# Minibinder mutations at the interface with a Bacillaceae transposase family protein

A phenylalanine, lying beside a tryptophan on a helix, marks the binding site on the target, a transposase family protein from Bacillaceae. The starting 64-residue minibinder meets this aromatic patch with a loop and the beginning of its helix, while the rest of the helix and several strands reach neighbouring surfaces. All structures and effects on binding described here are computed, not measured.

Target sequence: MIDFQEKYNVFQSALEIPEPWYVFHHELAKDEKTLHIYIEYRKGAEFSCPKCGASGCKVHDTQDQDRTWRHLDFWQYKTILHARVPRVKCNSCNSILTVQNDWARPGAGLSLFFEYHVMSLMVEMPVSAVARKVGEHDTRLWRVFKYYVNEAMKNIDVTGVTRIAMDETKKEAESMTKDEFRRYAYSHG

Starting binder sequence: MKEKKEIFVYVEDGYLSLYDPNKGEYIELFYFKSPEMLKHALIEVVEQLLDRGATVYVYDKDRQ

Here is the predicted structure of the unmutated complex.
Amino acid sequence: MIDFQEKYNVFQSALEIPEPWYVFHHELAKDEKTLHIYIEYRKGAEFSCPKCGASGCKVHDTQDQDRTWRHLDFWQYKTILHARVPRVKCNSCNSILTVQNDWARPGAGLSLFFEYHVMSLMVEMPVSAVARKVGEHDTRLWRVFKYYVNEAMKNIDVTGVTRIAMDETKKEAESMTKDEFRRYAYSHG
Amino acid sequence: MKEKKEIFVYVEDGYLSLYDPNKGEYIELFYFKSPEMLKHALIEVVEQLLDRGATVYVYDKDRQ
Repeated sequence: MIDFQEKYNVFQSALEIPEPWYVFHHELAKDEKTLHIYIEYRKGAEFSCPKCGASGCKVHDTQDQDRTWRHLDFWQYKTILHARVPRVKCNSCNSILTVQNDWARPGAGLSLFFEYHVMSLMVEMPVSAVARKVGEHDTRLWRVFKYYVNEAMKNIDVTGVTRIAMDETKKEAESMTKDEFRRYAYSHG
Repeated sequence: MKEKKEIFVYVEDGYLSLYDPNKGEYIELFYFKSPEMLKHALIEVVEQLLDRGATVYVYDKDRQ
């Protein structure tokens, strides 16, 4: 026998939603082929300051309207996460700041898991094919791609990963301006 | 006048890699089997290196 606590625990576990957040409701809208999952924070919850990282920031207020994020598909259903996002008072910054959700980038309408899935598909196929496969606009997926490429470039000196199999005798290096490189890159491919 | 930093960018068999000749270090950044996505990754990487003031040399075996 499955009760509501077990049901919400399964979704919460599968989504990897951390405390103080929890799943309190779900709705399968068959006509729209969408699974809606509703997430809330526990009463008395404290958050880290989104600006300085100080712990123990208390909730100041919460917006009335849900934020939404597209998450990974649940079988044939699109999954939409819903949550009202609080603002916290940070005594270190003396500011009232919107909490950063653990499942999404700031300002994003896609969950981190969805973005990682899209990136993994882009290894295999062009963005237009991924867009058709996941039911999203090309422009939105291009922004995801650019974000993660840029993030990897920020960490380049930290990774230090070296692949020895590359042979220096295959150098056909060219020195180019940005405009020259764009013309080179877009010609024939 | 600042010294120029030279960076080599290699594209071969779906891999996009950087080589810094001063450090003798080779860094594999990305793998894309999709040629479209590999090209766009290359554009983003090279443009950022140019913005950082590097002289960039590109070897693209797949674009003969």

Mutations always refer to the binder, and each trial modifies the best design so far.

## The loop before the helix and the binder's sheet

Trial 1 introduces Ser34His + Tyr59Phe. Loop residue Ser34 touches target Met125 and forms a backbone hydrogen bond with Val123, while Tyr59, on the fourth strand, rests against target Lys171 and Glu172. The predicted affinity roughly equals that of the starting design, which is retained. His34 keeps the bond and adds target Glu124 and Pro126, whereas Phe59 only grazes target Thr169. A main-chain bond probably places few demands on the side chain at position 34.

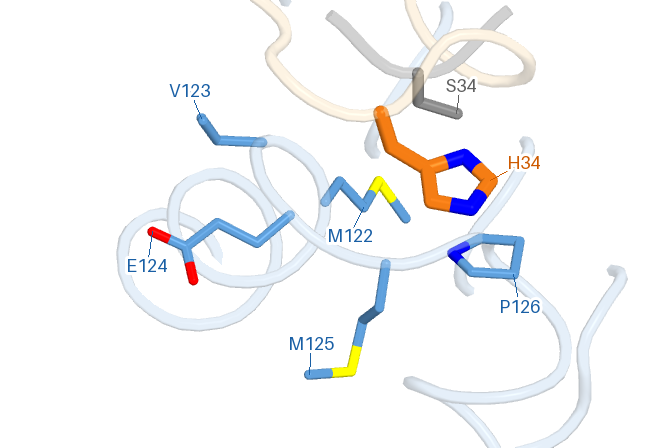
Ser34His beside target Met122 to Pro126, with the old side chain gray, the new one orange and target residues blue. Dashes in these pictures mark polar contacts in a single prediction; the discussion ignores those that don't recur across predictions.

Trial 2 tests Leu50Lys + Ala54Leu + Tyr59Phe. Helix residue Leu50 touches target Lys178, loop residue Ala54 has no consistent partner, and Tyr59 meets target Lys171 and Glu172. The computed effect is to leave binding much as it is, and the mutations are set aside. In a shifted pose, Lys50 loses contact, Leu54 reaches target Val158, and Phe59 meets target Met176 and Phe181. The new nonpolar contacts may simply offset those lost.

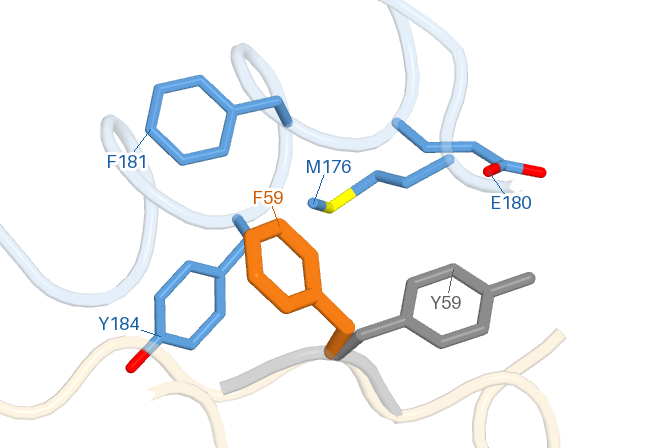
Tyr59Phe near target Met176, Phe181 and Tyr184, with the old binder laid onto the new pose.

Trial 3 makes Tyr15Ala + Tyr26Lys on the second and third strands, where neither tyrosine engages the target. Incorporating the pair is not expected to alter affinity appreciably, so the starting design stays. Neither replacement engages the target either, which probably explains the tolerance.

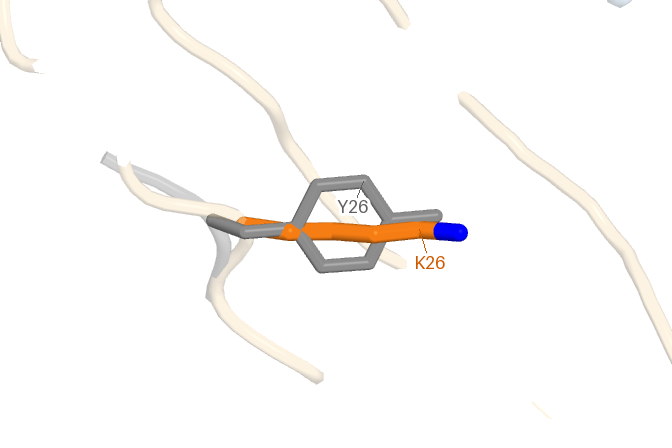
Tyr26Lys, with the old binder laid onto the new pose and no target residue close enough to draw.

## The binder's helix and the target's aromatic patch

Trial 4 combines Leu18Ile + Lys39Ser + Val46Leu. Strand residue Leu18 touches target Ile156. On the helix, Lys39 meets target Ala185 and hydrogen-bonds to the Gly189 backbone, and Val46 lies against target Phe181. The mutations leave the design a weaker predicted binder and are dropped. The pose shifts, with Ile18 barely reaching Ile156 and with Ser39 and Leu46 meeting target Met176 and Met166, respectively. Binder Leu42 also loses Phe181, so disturbed packing around that ring may contribute.

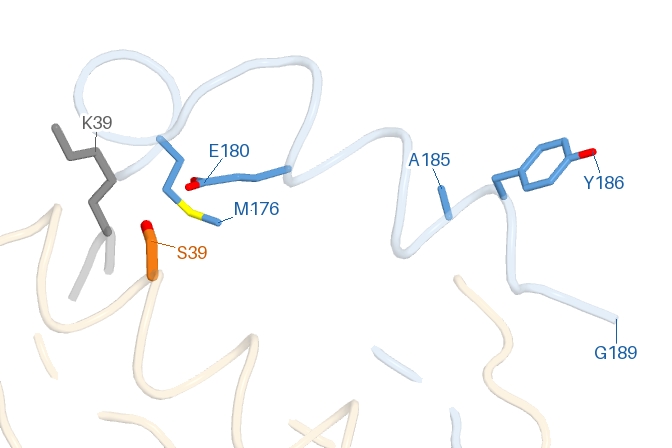
Lys39Ser with target Met176, Ala185, Tyr186 and Gly189.

Trial 5 introduces Ile27Glu + Glu44Asp + Tyr59Phe. Strand residue Ile27 grazes target Ile156, helix residue Glu44 lies against target Lys146 and Val149, and Tyr59 meets target Lys171 and Glu172. The variant shows reduced binding in the model and is not kept. Glu27 still grazes Ile156, Asp44 loses Lys146, and Phe59 meets target Glu168. Because Tyr59Phe is tolerated in earlier combinations, the likelier causes are the shorter acid at position 44 or the new charge beside nonpolar Ile156.

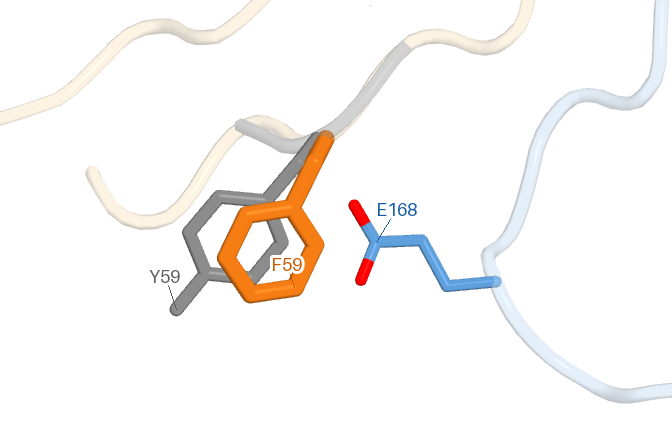
Tyr59Phe near target Glu168, with the old binder laid onto the new pose.

Trial 6 tests Phe32Leu + Glu36Ser. Loop residue Phe32 nestles against target Met122, Val123 and Phe145, and helix residue Glu36 touches target Pro126. When the pair is introduced, predicted binding is weakened, and the starting design stays. Ser36 retains Pro126, but Leu32 loses Met122, while binder Tyr31 and His40 lose target Val123 and Phe145, respectively. Leucine may be too small to fill this hydrophobic patch.

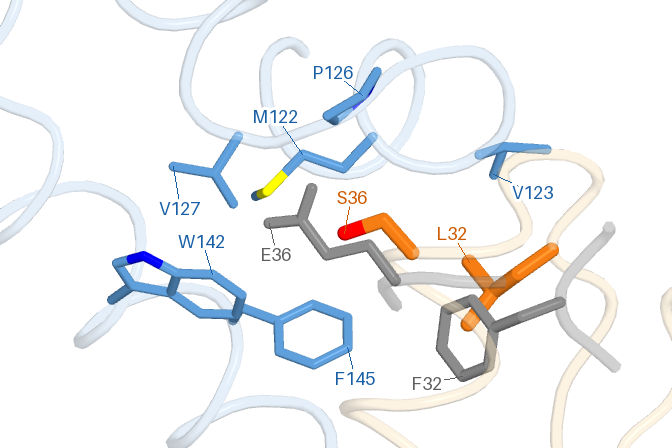
Phe32Leu + Glu36Ser with target Met122, Val123, Pro126, Trp142 and Phe145.

Trial 7 makes Glu12Trp + Phe32Leu + Asp51Glu. Strand residue Glu12 has no regular partner, Phe32 occupies the patch just described, and helix residue Asp51 forms a salt bridge with target Lys178. The computed affinity trails that of the best design so far, and the set is dropped. Trp12 stays unengaged and Glu51 preserves the bridge, but Leu32 again loses target Met122. The recurrence points to Phe32Leu, although no variant isolates it.

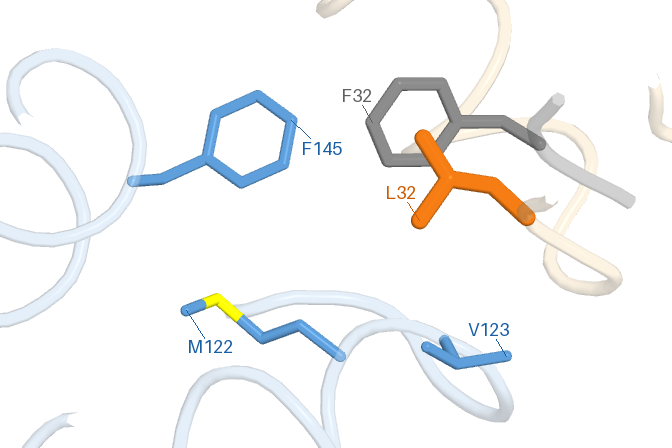
Phe32Leu beside target Met122, Val123 and Phe145.

Trial 8 combines Lys33Val + Glu44Tyr + Val45Ile. Loop residue Lys33 bonds through its backbone to target Val123, Glu44 touches target Lys146 and Val149, and adjacent Val45 touches target Met153. The predicted effect is to weaken binding greatly, and none is retained. These contacts survive, and the new residues add target Glu124, Asn150 and Val149, respectively. However, binder Gln48 and Arg52 lose their hydrogen bonds to target Asn150 and the Met153 backbone. Extra bulk may keep the helix from seating closely, and the acid near Lys146 is also gone.

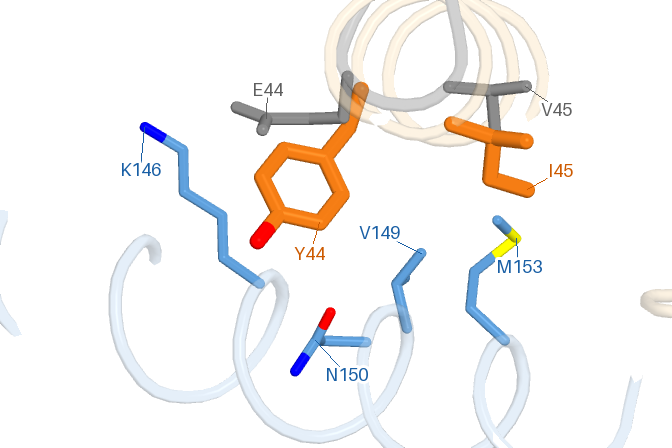
Glu44Tyr + Val45Ile facing target Lys146, Val149, Asn150 and Met153.

## The fourth strand and the target's C-terminal helix

Trial 9 introduces His40Asn + Tyr57His + Arg63Lys. Helix residue His40 touches target Trp142 and Phe145, and strand residue Tyr57 touches target Ala173 and Ser175. Loop residue Arg63 meets target Tyr184 and hydrogen-bonds to the Ala185 backbone. Incorporating the set is predicted to leave affinity about the same, and it is not adopted. Asn40 keeps both aromatic contacts. In a shifted pose, His57 forms backbone hydrogen bonds with target Ile164 and Met166 while Lys63 disengages, so gains and losses may cancel.

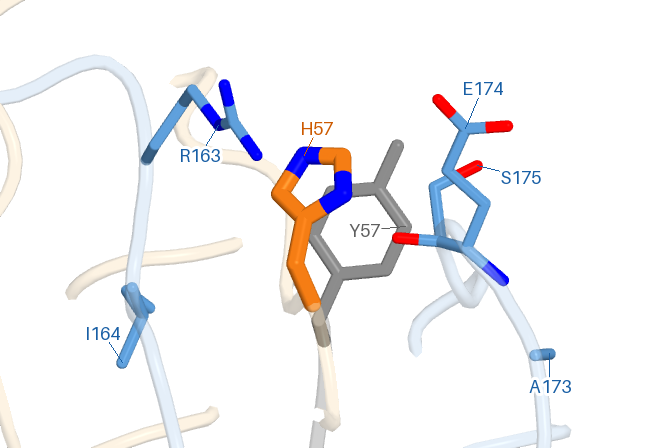
Tyr57His with target Arg163, Ile164, Ala173 and Ser175.

Trial 10 tests Ile27Trp + Tyr59Leu, replacing a residue that grazes target Ile156 and one that meets target Lys171 and Glu172. The pair leaves the design an about equally good binder in the model and is set aside. Trp27 contacts Ile156 more fully, whereas Leu59 only brushes target Thr169. An aromatic ring at position 59 seems dispensable, unless the tryptophan compensates.

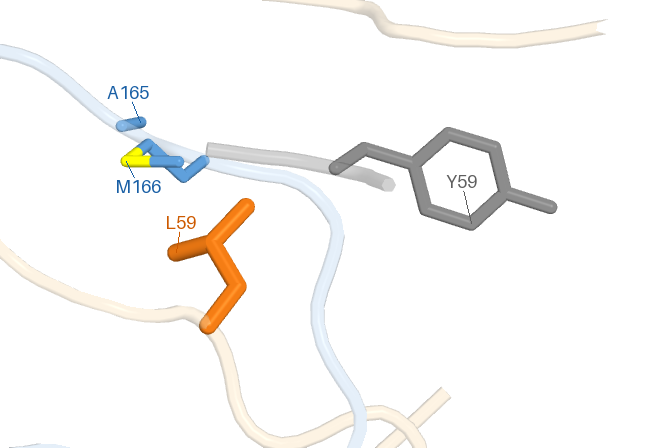
Tyr59Leu near target Ala165 and Met166, with the old binder laid onto the new pose.

Trial 11 makes Pro21Glu + Ile43Val. Loop residue Pro21 lacks a stable contact, and helix residue Ile43 lies against target Phe181, Ala185 and Tyr186. The variant shows improved predicted binding and becomes the best design so far. Glu21 skims target Val161 to Ile164, Val43 keeps only Tyr186, and binder His40 gains a hydrogen bond to that tyrosine. The smaller valine may let the helix settle, or removing proline may relax the loop.

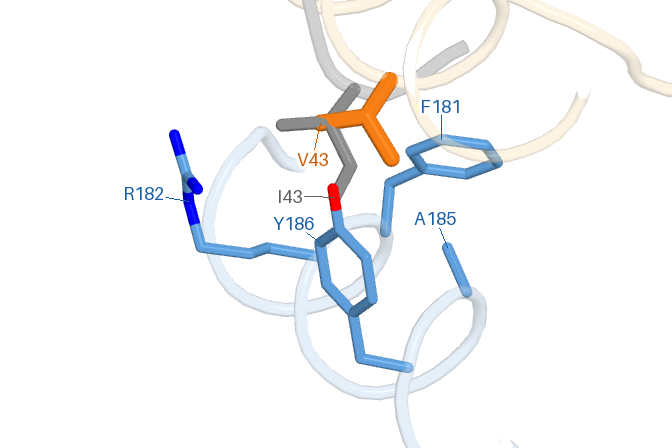
Ile43Val with target Phe181, Arg182, Ala185 and Tyr186.

## The target's central loop and both ends of the binder's helix

Trial 12 adds Ile7Tyr + Asp20Lys + Asn22His to this new background. Strand residues Ile7 and Asp20 touch target Val161, and loop residue Asn22 touches target Gly160. When the set is introduced, predicted binding is severely weakened, and it is rejected. The variant cannot be placed reliably, so contacts offer no explanation, although crowding against the target loop is plausible.

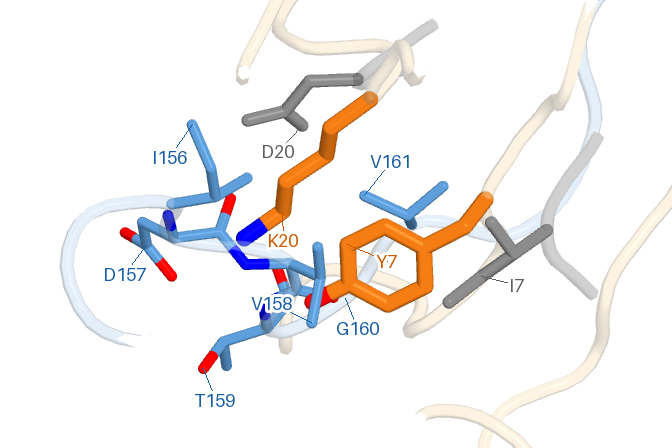
Ile7Tyr + Asp20Lys beside target Ile156 to Val161, with the variant laid onto the earlier design's pose.

Trial 13 tests Phe8Val + Met37Gly + Ala41Phe. Strand residue Phe8 has no consistent partner. On the helix, Met37 lies among target Met122, Pro126, Val127 and Phe145, and Ala41 grazes Phe145. The computed affinity falls far behind that of the best design so far, and the set is dropped. Again, no dependable pose emerges. Glycine may empty the hydrophobic patch and destabilize the helix, while Phe41 may collide with target Phe145.

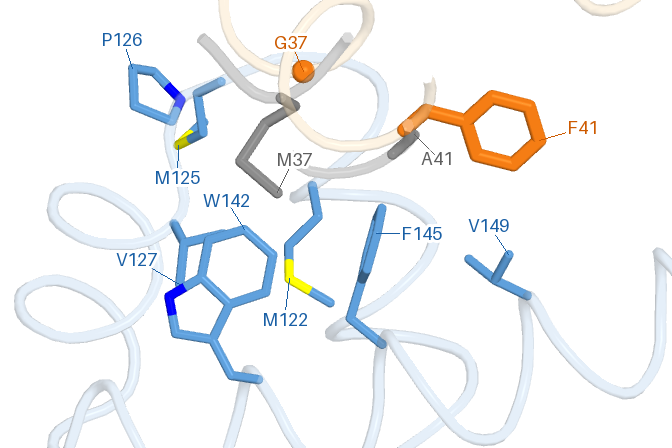
Met37Gly + Ala41Phe with target Met122, Pro126, Val127, Trp142 and Phe145.

Trial 14 combines Tyr10His + Ser34Asn + Arg63Lys. Strand residue Tyr10 touches target Met166, Ser34 bonds to target Val123 and touches Glu124 and Met125, and Arg63 meets target Tyr184. The modelled effect is to leave binding essentially as it is, so the set is not kept. Asn34 preserves the serine's interactions, while His10 and Lys63 disengage, suggesting that those positions contribute little.

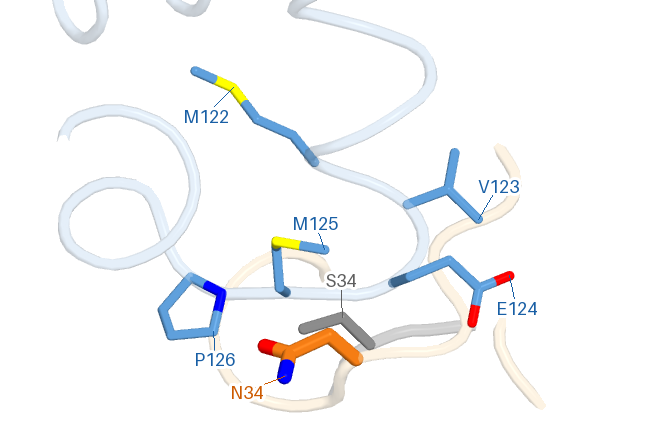
Ser34Asn beside target Met122 to Pro126.

Trial 15 places Lys39Leu + Val45Leu + Asp51Gln along the helix. Lys39 touches target Tyr186 and bonds to the Gly189 backbone, Val45 touches target Met153, and Asp51 pairs with target Lys178. Incorporating the set is expected to reduce affinity, and it is dropped. Leu39 meets target Ala185 and Tyr186 without the hydrogen bond, Leu45 keeps Met153, and neutral Gln51 loses the salt bridge. The missing polar interactions are plausible causes, as is added bulk at position 45.

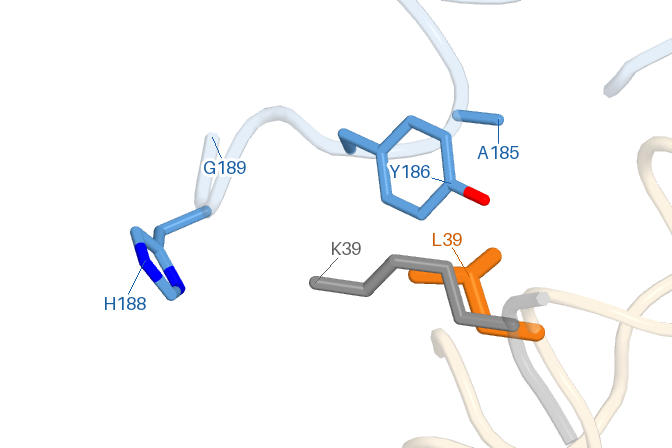
Lys39Leu with target Ala185, Tyr186, His188 and Gly189.

## The target's strand and the polar face of the binder's helix

Trial 16 introduces His40Asn + Gln48Asn + Tyr57Lys. His40 touches target Trp142 and Phe145 and bonds to Tyr186. Helix residue Gln48 bonds to target Asn150 and touches Met153, and Tyr57 lies along target Ala173 to Ser175. The mutations leave the design a stronger predicted binder and are carried forward. Both asparagines preserve the hydrogen bonds, and binder Glu44 gains one to Asn150. Lys57 pairs through its backbone with target Ile164 and Met166, despite lying near the like charge of Arg163. Strand pairing and more compact polar residues may act together, since His40Asn and similar pairing bring no net gain in trial 9.

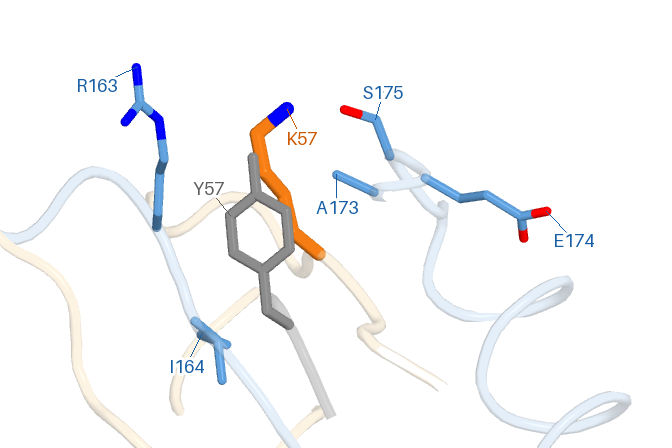
Tyr57Lys with target Arg163, Ile164, Ala173 and Ser175.

Trial 17 tests Ile7Val + Leu50Lys. Ile7 touches target Val161 and forms backbone hydrogen bonds with Arg163 and Ala165, while Leu50 touches target Lys178. The variant shows essentially unchanged predicted binding and is not adopted. In a different pose, Val7 meets target Val161 and Thr162 without those bonds, and Lys50 disengages. The contacts do not explain why these losses are tolerated.

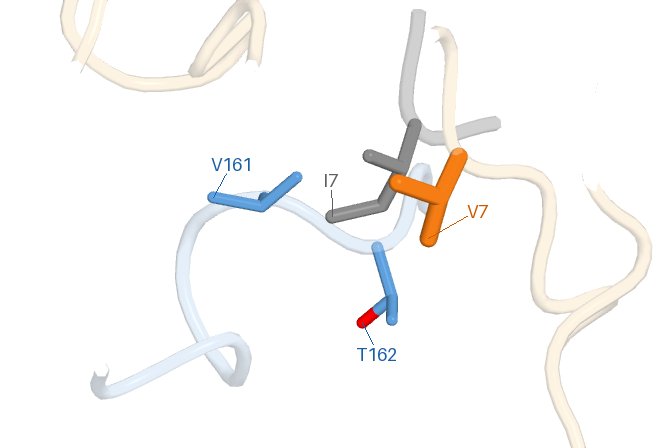
Ile7Val near target Val161 and Thr162, with the old binder laid onto the new pose.

## The whole interface

The best design overall comes from trial 16. It carries Pro21Glu + His40Asn + Ile43Val + Gln48Asn + Tyr57Lys, has a confidently modelled interface, and is predicted to bind better than the starting design.

Final binder sequence: MKEKKEIFVYVEDGYLSLYDENKGEYIELFYFKSPEMLKNALVEVVENLLDRGATVKVYDKDRQ

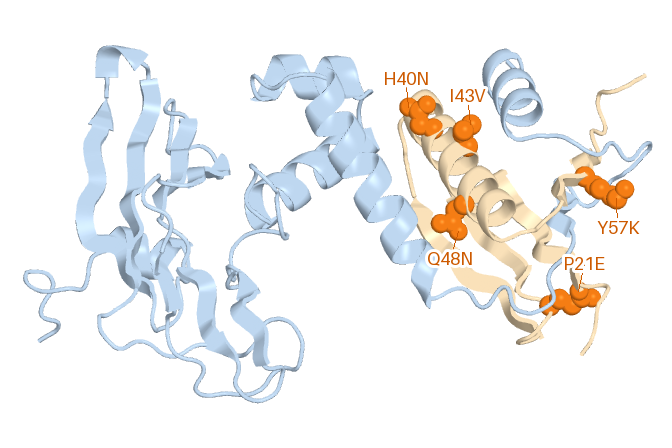
The final complex, with the target pale blue, the binder pale orange and side chains that differ from the start as orange spheres.

The predictions favor large hydrophobic side chains, binder Phe32 and Met37, against target Met122 and Phe145, with the backbone of positions 33 and 34 bonded to target Val123. Along the binder's helix, they favor compact nonpolar residues at positions 41, 43, 45 and 46, and short hydrogen-bonding residues at 40 and 48 facing target Tyr186 and Asn150. They also favor retaining Lys39 near the target's C-terminal backbone, Glu44 beside target Lys146, and Asp51 opposite target Lys178. The preferred model pairs the binder's first and fourth strands with target Thr162 to Met166, whereas binder positions 10, 15, 26, 34, 50, 59 and 63 appear to tolerate side-chain changes.

Because every trial combines mutations, these assignments remain inferences. Taken together, the predictions argue against shrinking binder residues 32 or 37, adding bulk to the middle of the helix, removing the charges at 39, 44 or 51, and crowding the target loop around Gly160 and Val161.